# Mutating a nanobody against an archaeal MPN domain

One aspartate stands out at this site: it sits on a β-strand of the target and draws hydrogen bonds from across the nanobody's CDR2 loop. The target is an archaeal MPN domain-containing protein, possibly just one domain of it. All the structures here are modeled, so read every effect on binding as a prediction rather than a measurement.

Target sequence: MSWKIKKNVLDSILAFSKSFYPNEFSALLFCDLDTHVIKDIYFLPGTYSNDHSAYLRLDLAPMSLSLVGSIHSHPTGKGKPSLADLNFFSSKDINIITYFPFCLDCYECYNSKGEKISLEIVD

Starting nanobody: QVQLVESGGGLVQAEGSLRLSCLVSGDSFIFYELGWYRQAPGKQREFVARIGAAGSTDYADSVRGRFTISKDNSKKTLYLQMGSLQPEDTAVYYCRLSSVEEYWGQGTQVTVSS

Here is the predicted structure of the unmutated complex.
Amino acid sequence: MSWKIKKNVLDSILAFSKSFYPNEFSALLFCDLDTHVIKDIYFLPGTYSNDHSAYLRLDLAPMSLSLVGSIHSHPTGKGKPSLADLNFFSSKDINIITYFPFCLDCYECYNSKGEKISLEIVD
Amino acid sequence: QVQLVESGGGLVQAEGSLRLSCLVSGDSFIFYELGWYRQAPGKQREFVARIGAAGSTDYADSVRGRFTISKDNSKKTLYLQMGSLQPEDTAVYYCRLSSVEEYWGQGTQVTVSS
């Protein structure tokens, strides 16, 4: 089963990755619980560690959103995950790596096992 | 340091409209979730609307369909367009930026007369 992502979200993570270059951009991915469409992100500043749960501020309203994944950018190389990336992916259902030069197709998606998965872009 | 400054409040008649603005100082405005809250006299501060980094929006049921949250990344400004205002919308409105820490503005008064 492929994951679905809103076009504006994909465009945003590519633009944010480009804006953050040459530094790594990192964020968490949130989906609509009913449709399983990724519709927003939560930025992780460089001071975040692997224990990021303490930094989530999702208390603004009753939410139909669920944390499902991660995105981070590769300033160098392509979308191939490092060993550290694979360890981080293991707790997330979908993981996106964007990579320089952050063109429209400059990303790869992985499941929790580090296997490539498809990502369907929806409006 | 992040600072938030609200403006655009005032007195308006029922069924009227207002547009609130929140100017956000500091770098990285585009990466953060932003929101509006309000507090009426003698009541707890309540959620009004939020806009995520990628533009997803959520609204309290009491304002859905009447209020619109938006932002302009180039101006580092968050907006709340309020329509069909009712006396029950009278409150101090606060903008909020959520990151590792949360930041609040000082608020702007909105008063809706019958």
């Amino acid at each position: 089963m492929s994951w679905k992502i809103k076009k504006n979200v994909l465009d945003s993570i590519l633009a944010f990755s480009k804006s953050f270059y040459p530094n790594e951009f990192s964020a968490l991915l949130f989906c609509d619980l009913d449709t399983h469409v990724i519709k927003d992100i939560y930025f992780l500043p460089g001071t975040y560690s692997n224990d990021h749960s303490a930094y989530l501020r999702l208390d603004l309203a009753p939410m139909s959103l669920s944390l499902v994944g991660s995105i981070h950018s590769h300033p160098t190389g392509k979308g191939k995950p490092s060993l550290a990336d694979l360890n981080f992916f293991s707790s997330k259902d979908i993981n996106i790596i964007t990579y320089f030069p952050f063109c429209l197709d400059c990303y790869e998606c992985y499941n929790s096992k580090g296997e490539k998965i498809s990502l369907e872009i929806v409006d | 340091q992040v600072q938030l400054v609200e403006s655009g409040g005032g007195l308006v008649q029922a069924e009227g409209s207002l547009r609130l603005s929140c100017l956000v100082s500091g770098d990285s405005f585009i990466f953060y979730e932003l929101g509006w809250y309000r507090q009426a006299p003698g009541k707890q501060r309540e959620f009004v609307a939020r806009i995520g980094a990628a533009g997803s929006t959520d609204y309290a049921d009491s304002v859905r369909g009447r209020f619109t949250i938006s932002k302009d990344n180039s101006k580092k400004t968050l907006y709340l367009q309020m329509g069909s205002l009712q006396p029950e919308d009278t409150a101090v409105y606060y903008c909020r930026l959520s990151s590792v820490e949360e930041y609040w503005g000082q608020g702007t008064q909105v008063t809706v007369s019958s």

Numbering is sequential along each chain, not by an antibody scheme. The aspartate is target D40, met by binder A53, A54 and S56. CDR1 covers a patch of target phenylalanines (F16, F20, F25 and F43), while CDR3 reaches target Y42 and P45. Each trial starts from the best design so far, called the working design, and is compared with it.

## 1. R96W

Binder R96, in CDR3, only grazes target D59 and L60. With R96W, the binder is predicted to bind about as before. The tryptophan rests against target L60, but binder V100 loses contact with target Y55, so the changes may offset each other. R96 stays.

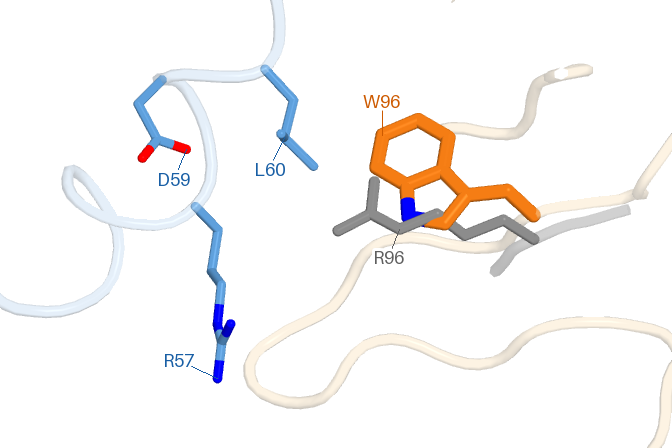
R96W near target R57, D59 and L60, with the old side chain in gray, the new one in orange and target residues in blue. Only one of the repeated predictions is pictured each time, with dashes for its possible hydrogen bonds; a bond that most other predictions lack is treated as absent in the text.

## 2. I30L and S56R

I30 in CDR1 touches target F16, while S56 in CDR2 lies against target K39 and hydrogen-bonds to D40. The predicted effect of I30L with S56R is that binding gets much weaker. No reliable binding pose emerges, so there are no new contacts to read. Arginine may be too long for the serine's place, or be repelled by K39, but neither mutation can be blamed alone. Both are dropped.

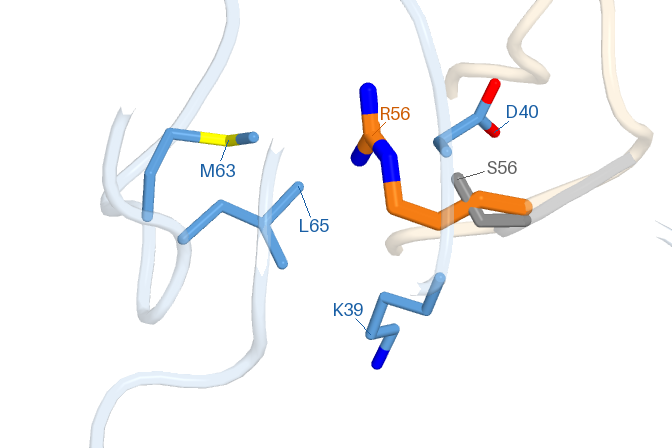
S56R overlaid on the earlier pose, with target K39, D40, M63 and L65.

## 3. G52N

G52N adds a side chain in CDR2, where the glycine just brushes target D40. This binder is predicted to bind far more weakly than the working design, and it cannot be placed on the target with confidence. The loop plausibly needs glycine's small size or backbone freedom to fit against the strand. G52 stays.

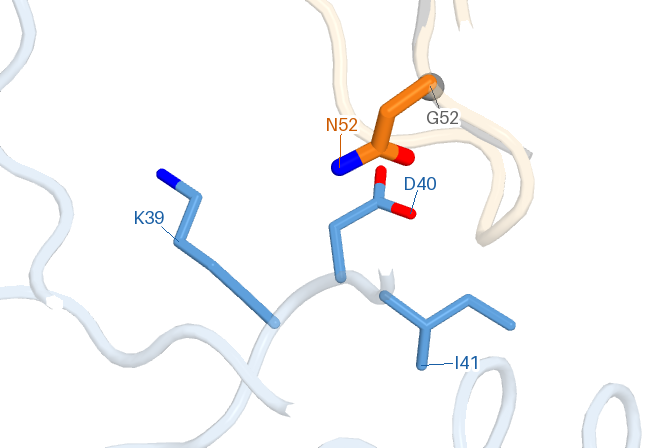
G52N overlaid on the earlier pose, with target K39, D40 and I41.

## 4. F31P

Binder F31, in CDR1, nestles among target F16, F20, F25 and F43. For the F31P variant, the computed result is rough parity with the working design. The pose shifts and proline keeps only F43, while the backbone of binder G55 gains a hydrogen bond to target D40. That bond may help make up for the lost packing. The mutation is not kept.

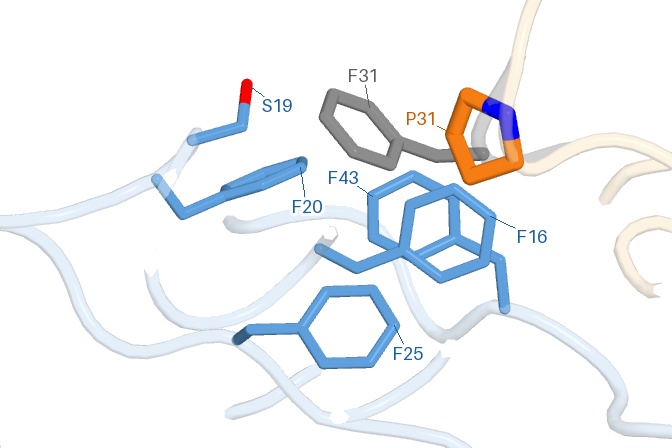
F31P with target F16, S19, F20, F25 and F43.

## 5. F31W and S56G

F31W enlarges the ring on the target's phenylalanine patch, and S56G removes the hydroxyl beside target D40. The prediction is a large regression from the working design, with no dependable pose. Tryptophan could crowd the patch, and glycine could loosen CDR2, but the pair does not separate these possibilities. Neither is carried forward.

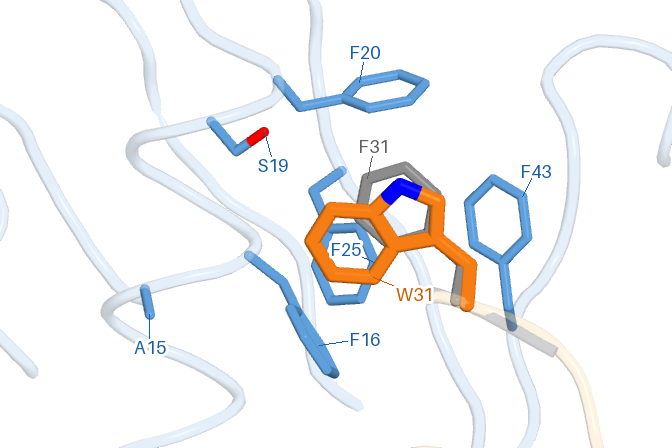
F31W overlaid on the earlier pose, with target F16, F20, F25, F43 and their neighbors.

## 6. L34S

Binder L34, in CDR1, has no consistent contact with the target. Incorporating L34S is expected to boost affinity. Serine makes no steady contact either, but the backbone of binder G55 now bonds to target D40, and binder S99 settles against target F43. The effect is probably indirect, perhaps through how the loops sit on the nanobody's core. L34S joins the working design.

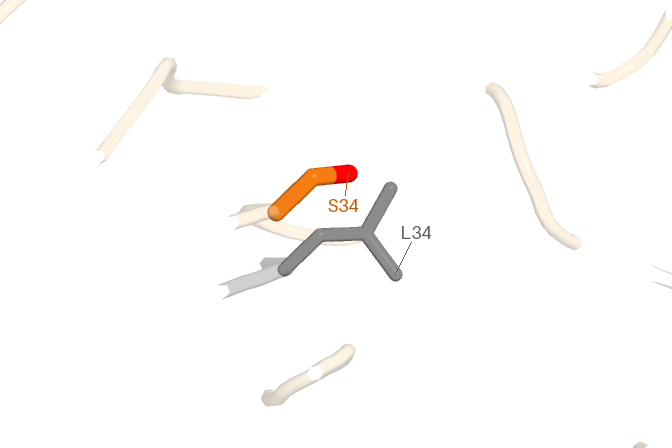
L34S, with no target residue close enough to draw.

## 7. F31Y

F31Y adds a hydroxyl to the CDR1 ring that contacts target F16, F20, F25 and F43. The binder is now predicted to bind the target more readily. Tyrosine keeps the same partners, and binder framework residue Y37 picks up target L60. An aromatic ring suits this nonpolar patch, though the contacts show no direct role for the hydroxyl. F31Y is kept.

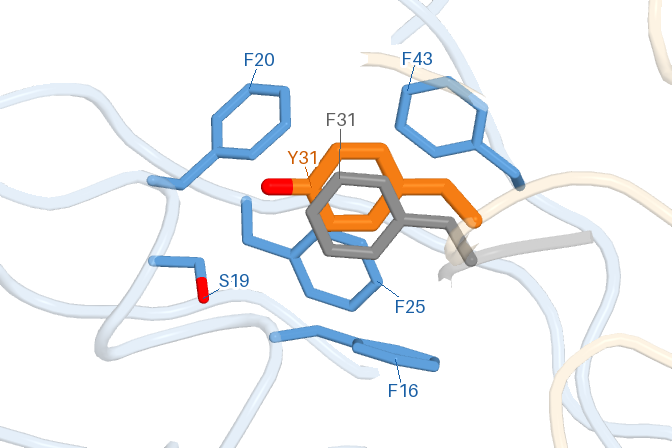
F31Y with target F16, S19, F20, F25 and F43.

## 8. V100Y

In the working design, V100 in CDR3 makes backbone hydrogen bonds to target Y42 and R57 and leans on P45, Y48 and Y55. V100Y is expected to make binding much weaker. The tyrosine touches target P45, Y48, A54 and R57 and keeps the Y42 bond, but the R57 bond and Y55 contact disappear, and binder Y37 leaves target L60. The bulky ring seems to force a poorer fit of the loop. V100 stays.

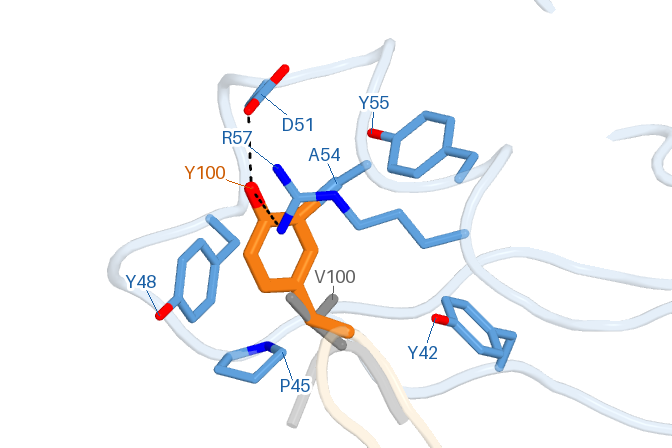
V100Y with target Y42, P45, Y48, D51, A54, Y55 and R57.

## 9. R96I

R96I replaces a CDR3 arginine that by now forms a salt bridge with target D59, despite lying near the like charge of target R57. This binder is computed to bind more weakly than the working design. Isoleucine reaches target L60, but the bridge is gone, binder E102 sits close to the similarly negative D59, and CDR3 loses contacts with target Y42 and F43. The lost bridge is a plausible cause, since it had not formed when R96W was tolerated. R96 is retained.

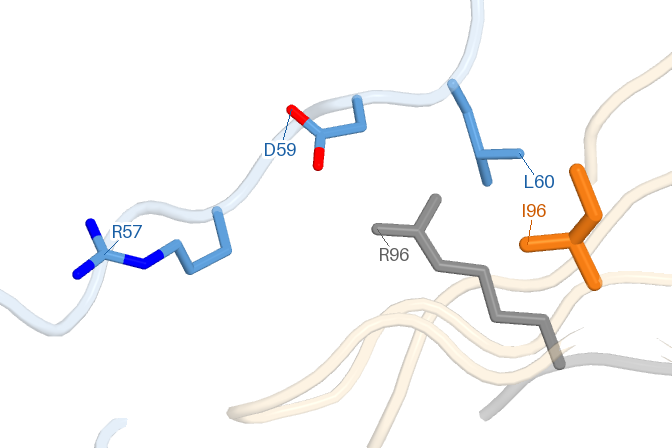
R96I with target R57, D59 and L60.

## 10. S56V

Binder S56 hydrogen-bonds to target D40 through both backbone and side chain. For S56V, the predicted result is a loss relative to the working design. Valine preserves the backbone bond and still touches D40, but has no hydroxyl to offer the carboxylate. Although nearby contacts also shuffle, this suggests the hydroxyl matters, in keeping with the earlier pairs that removed it. S56 stays.

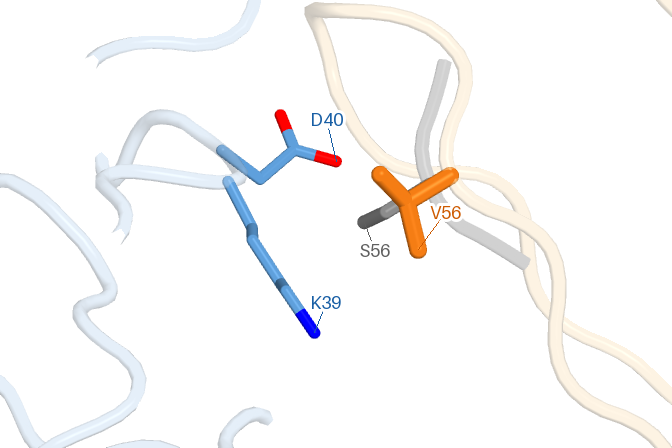
S56V with target K39 and D40.

## 11. S99A

S99, in CDR3, lies against target F43 and bonds through its backbone to target Y42. S99A comes out as a modeled step back from the working design. Alanine merely skims target R57, and neighboring binder V100 also loses its backbone bond to Y42. Serine may help hold this loop in shape, which would explain why a side-chain change costs backbone bonds. The mutation is dropped.

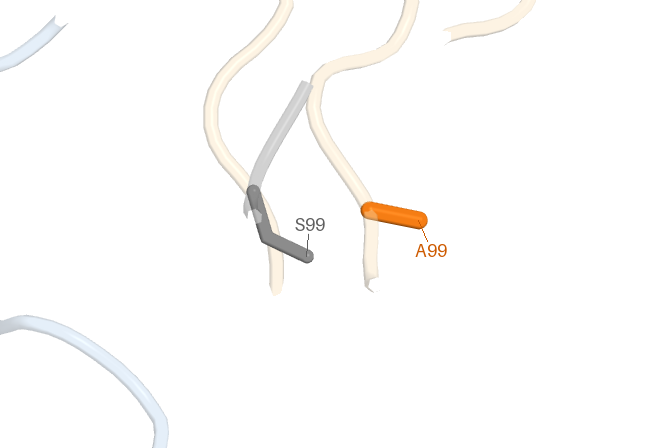
S99A, with the old binder overlaid on the new pose and no target residue close enough to draw.

## 12. E102Q

Binder E102, in CDR3, forms a salt bridge with target R57. Incorporating E102Q is expected to reduce affinity. Glutamine gives up R57 and makes only slight contact with target Y42, and a new hydrogen bond from binder E101 to target Y48 apparently does not compensate. Because the two side chains are nearly the same shape, charge is the likely difference. E102 stays.

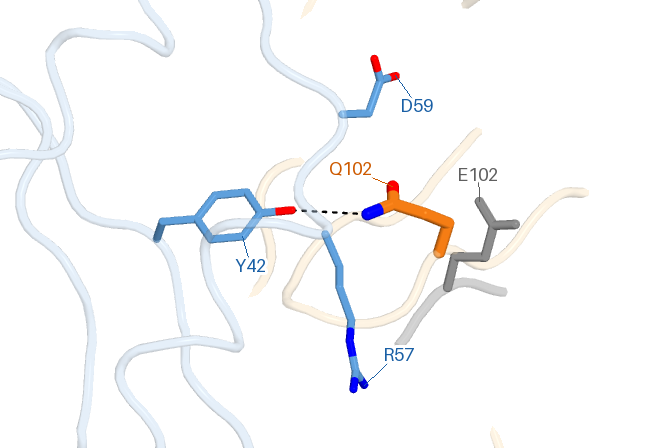
E102Q with target Y42, R57 and D59.

## 13. I30Q and E33A

Both mutations are in CDR1, where I30 touches target F16 and E33 currently has no steady partner. With I30Q and E33A, the binder is predicted to bind more readily. Q30 still rests on F16, and A33 lightly meets target L60. Binder F47 and D58 now engage target M63, while S99 and V100 give up their backbone bonds to target Y42, so those bonds appear dispensable here.

Removing a charge near the nonpolar L60 may let the binder settle toward that loop, but the credit cannot be split between the mutations. Both are carried forward.

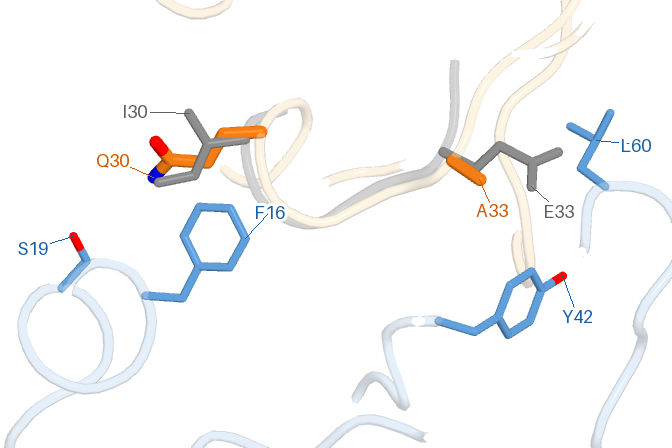
I30Q and E33A with target F16, S19, Y42 and L60.

## 14. Y32P and S99F

Y32 in CDR1 sits against target F43, and S99 in CDR3 now touches target P45. Y32P with S99F is predicted to make binding far weaker. Proline keeps F43, but the new phenylalanine hardly reaches target L44, G46 and Y48. The pose shifts, and binder Y37 and R50 lose target L60. Either a constrained CDR1 backbone or extra bulk in CDR3 could be responsible. Both are discarded.

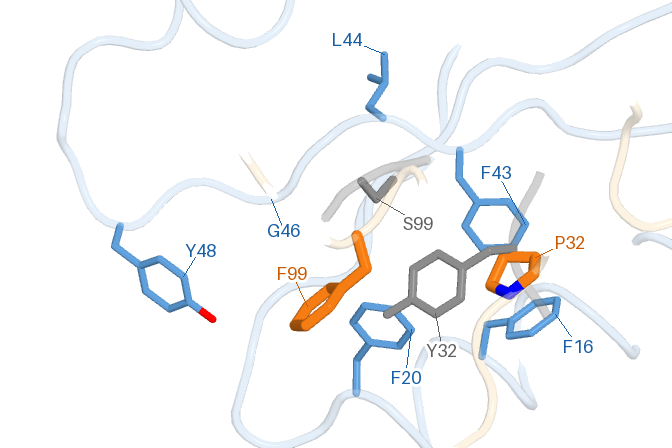
S99F and Y32P, with the old binder overlaid on the new pose, beside target F16, F20, F43, L44, G46 and Y48.

## 15. Y31V and V100D

Binder Y31 covers the target's phenylalanine patch, whereas V100 now only grazes target R57. Carrying Y31V and V100D, this binder is predicted to bind more strongly than the working design. Valine still reaches target F16, F20, F25 and F43, and D100 hydrogen-bonds to target T47. Binder Y37 and D58 add hydrogen bonds to target D59 and S64, respectively.

A compact nonpolar side chain seems sufficient for the patch, and the new polar contacts may supply the gain, though neither mutation is tested alone. Both are kept.

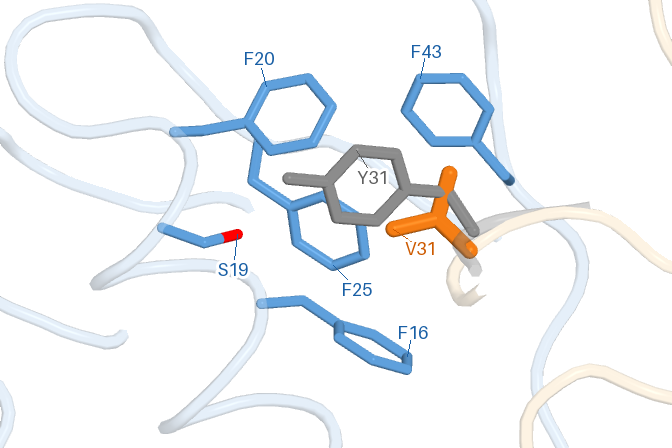
Y31V with target F16, S19, F20, F25 and F43.

## 16. S28M

Binder S28, in CDR1, sits at the fringe of target F20. For S28M, computed binding is about level with the working design. Methionine lies against F20, but binder V31 loses that same residue, so one contact appears simply to replace another. S28 stays.

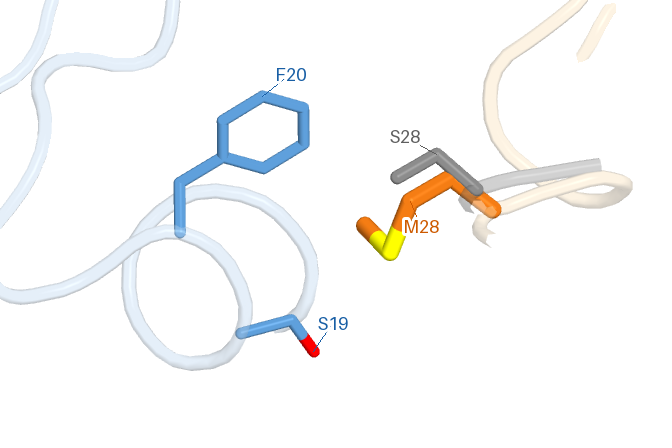
S28M with target S19 and F20.

## The resulting design

The best design overall is the one from trial 15. It differs from the start by I30Q, F31V, E33A, L34S and V100D, and is predicted to bind far better, with a confidently modeled interface.

Final sequence: QVQLVESGGGLVQAEGSLRLSCLVSGDSFQVYASGWYRQAPGKQREFVARIGAAGSTDYADSVRGRFTISKDNSKKTLYLQMGSLQPEDTAVYYCRLSSDEEYWGQGTQVTVSS

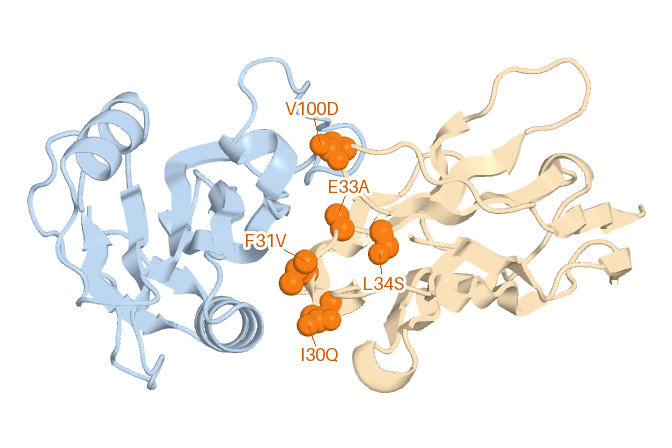
The whole final complex, with the target in pale blue, the binder in pale orange and side chains that differ from the start as orange spheres.

## What this target wants from a binder

At target D40, the predictions favor a CDR2 of small residues: glycine at binder position 52, backbone hydrogen bonds from positions 53 to 56, and a serine hydroxyl at 56. Binder positions 30 to 32 cover the phenylalanine patch. Position 31 need not be aromatic, since tyrosine helps on its own but valine serves in the final combination. Nearby, serine is favored at 34, as is alanine at 33 when paired with Q30.

The target loop from D59 to S64 is held by binder Y37, F47, R50 and D58, which mix nonpolar packing with hydrogen bonds. In CDR3, the predictions favor a positive residue at 96 for target D59 and a negative one at 102, although its bridge to target R57 is not among the final contacts. Aspartate at 100, introduced alongside V31, gives target T47 a partner.

The predictions argue against enlarging binder G52, replacing S56, neutralizing E102 or a salt-bridged R96, and placing alanine at 99 or tyrosine at 100. They also disfavor Y32P combined with S99F, and give no reward for a new hydrophobic contact that merely displaces an existing one.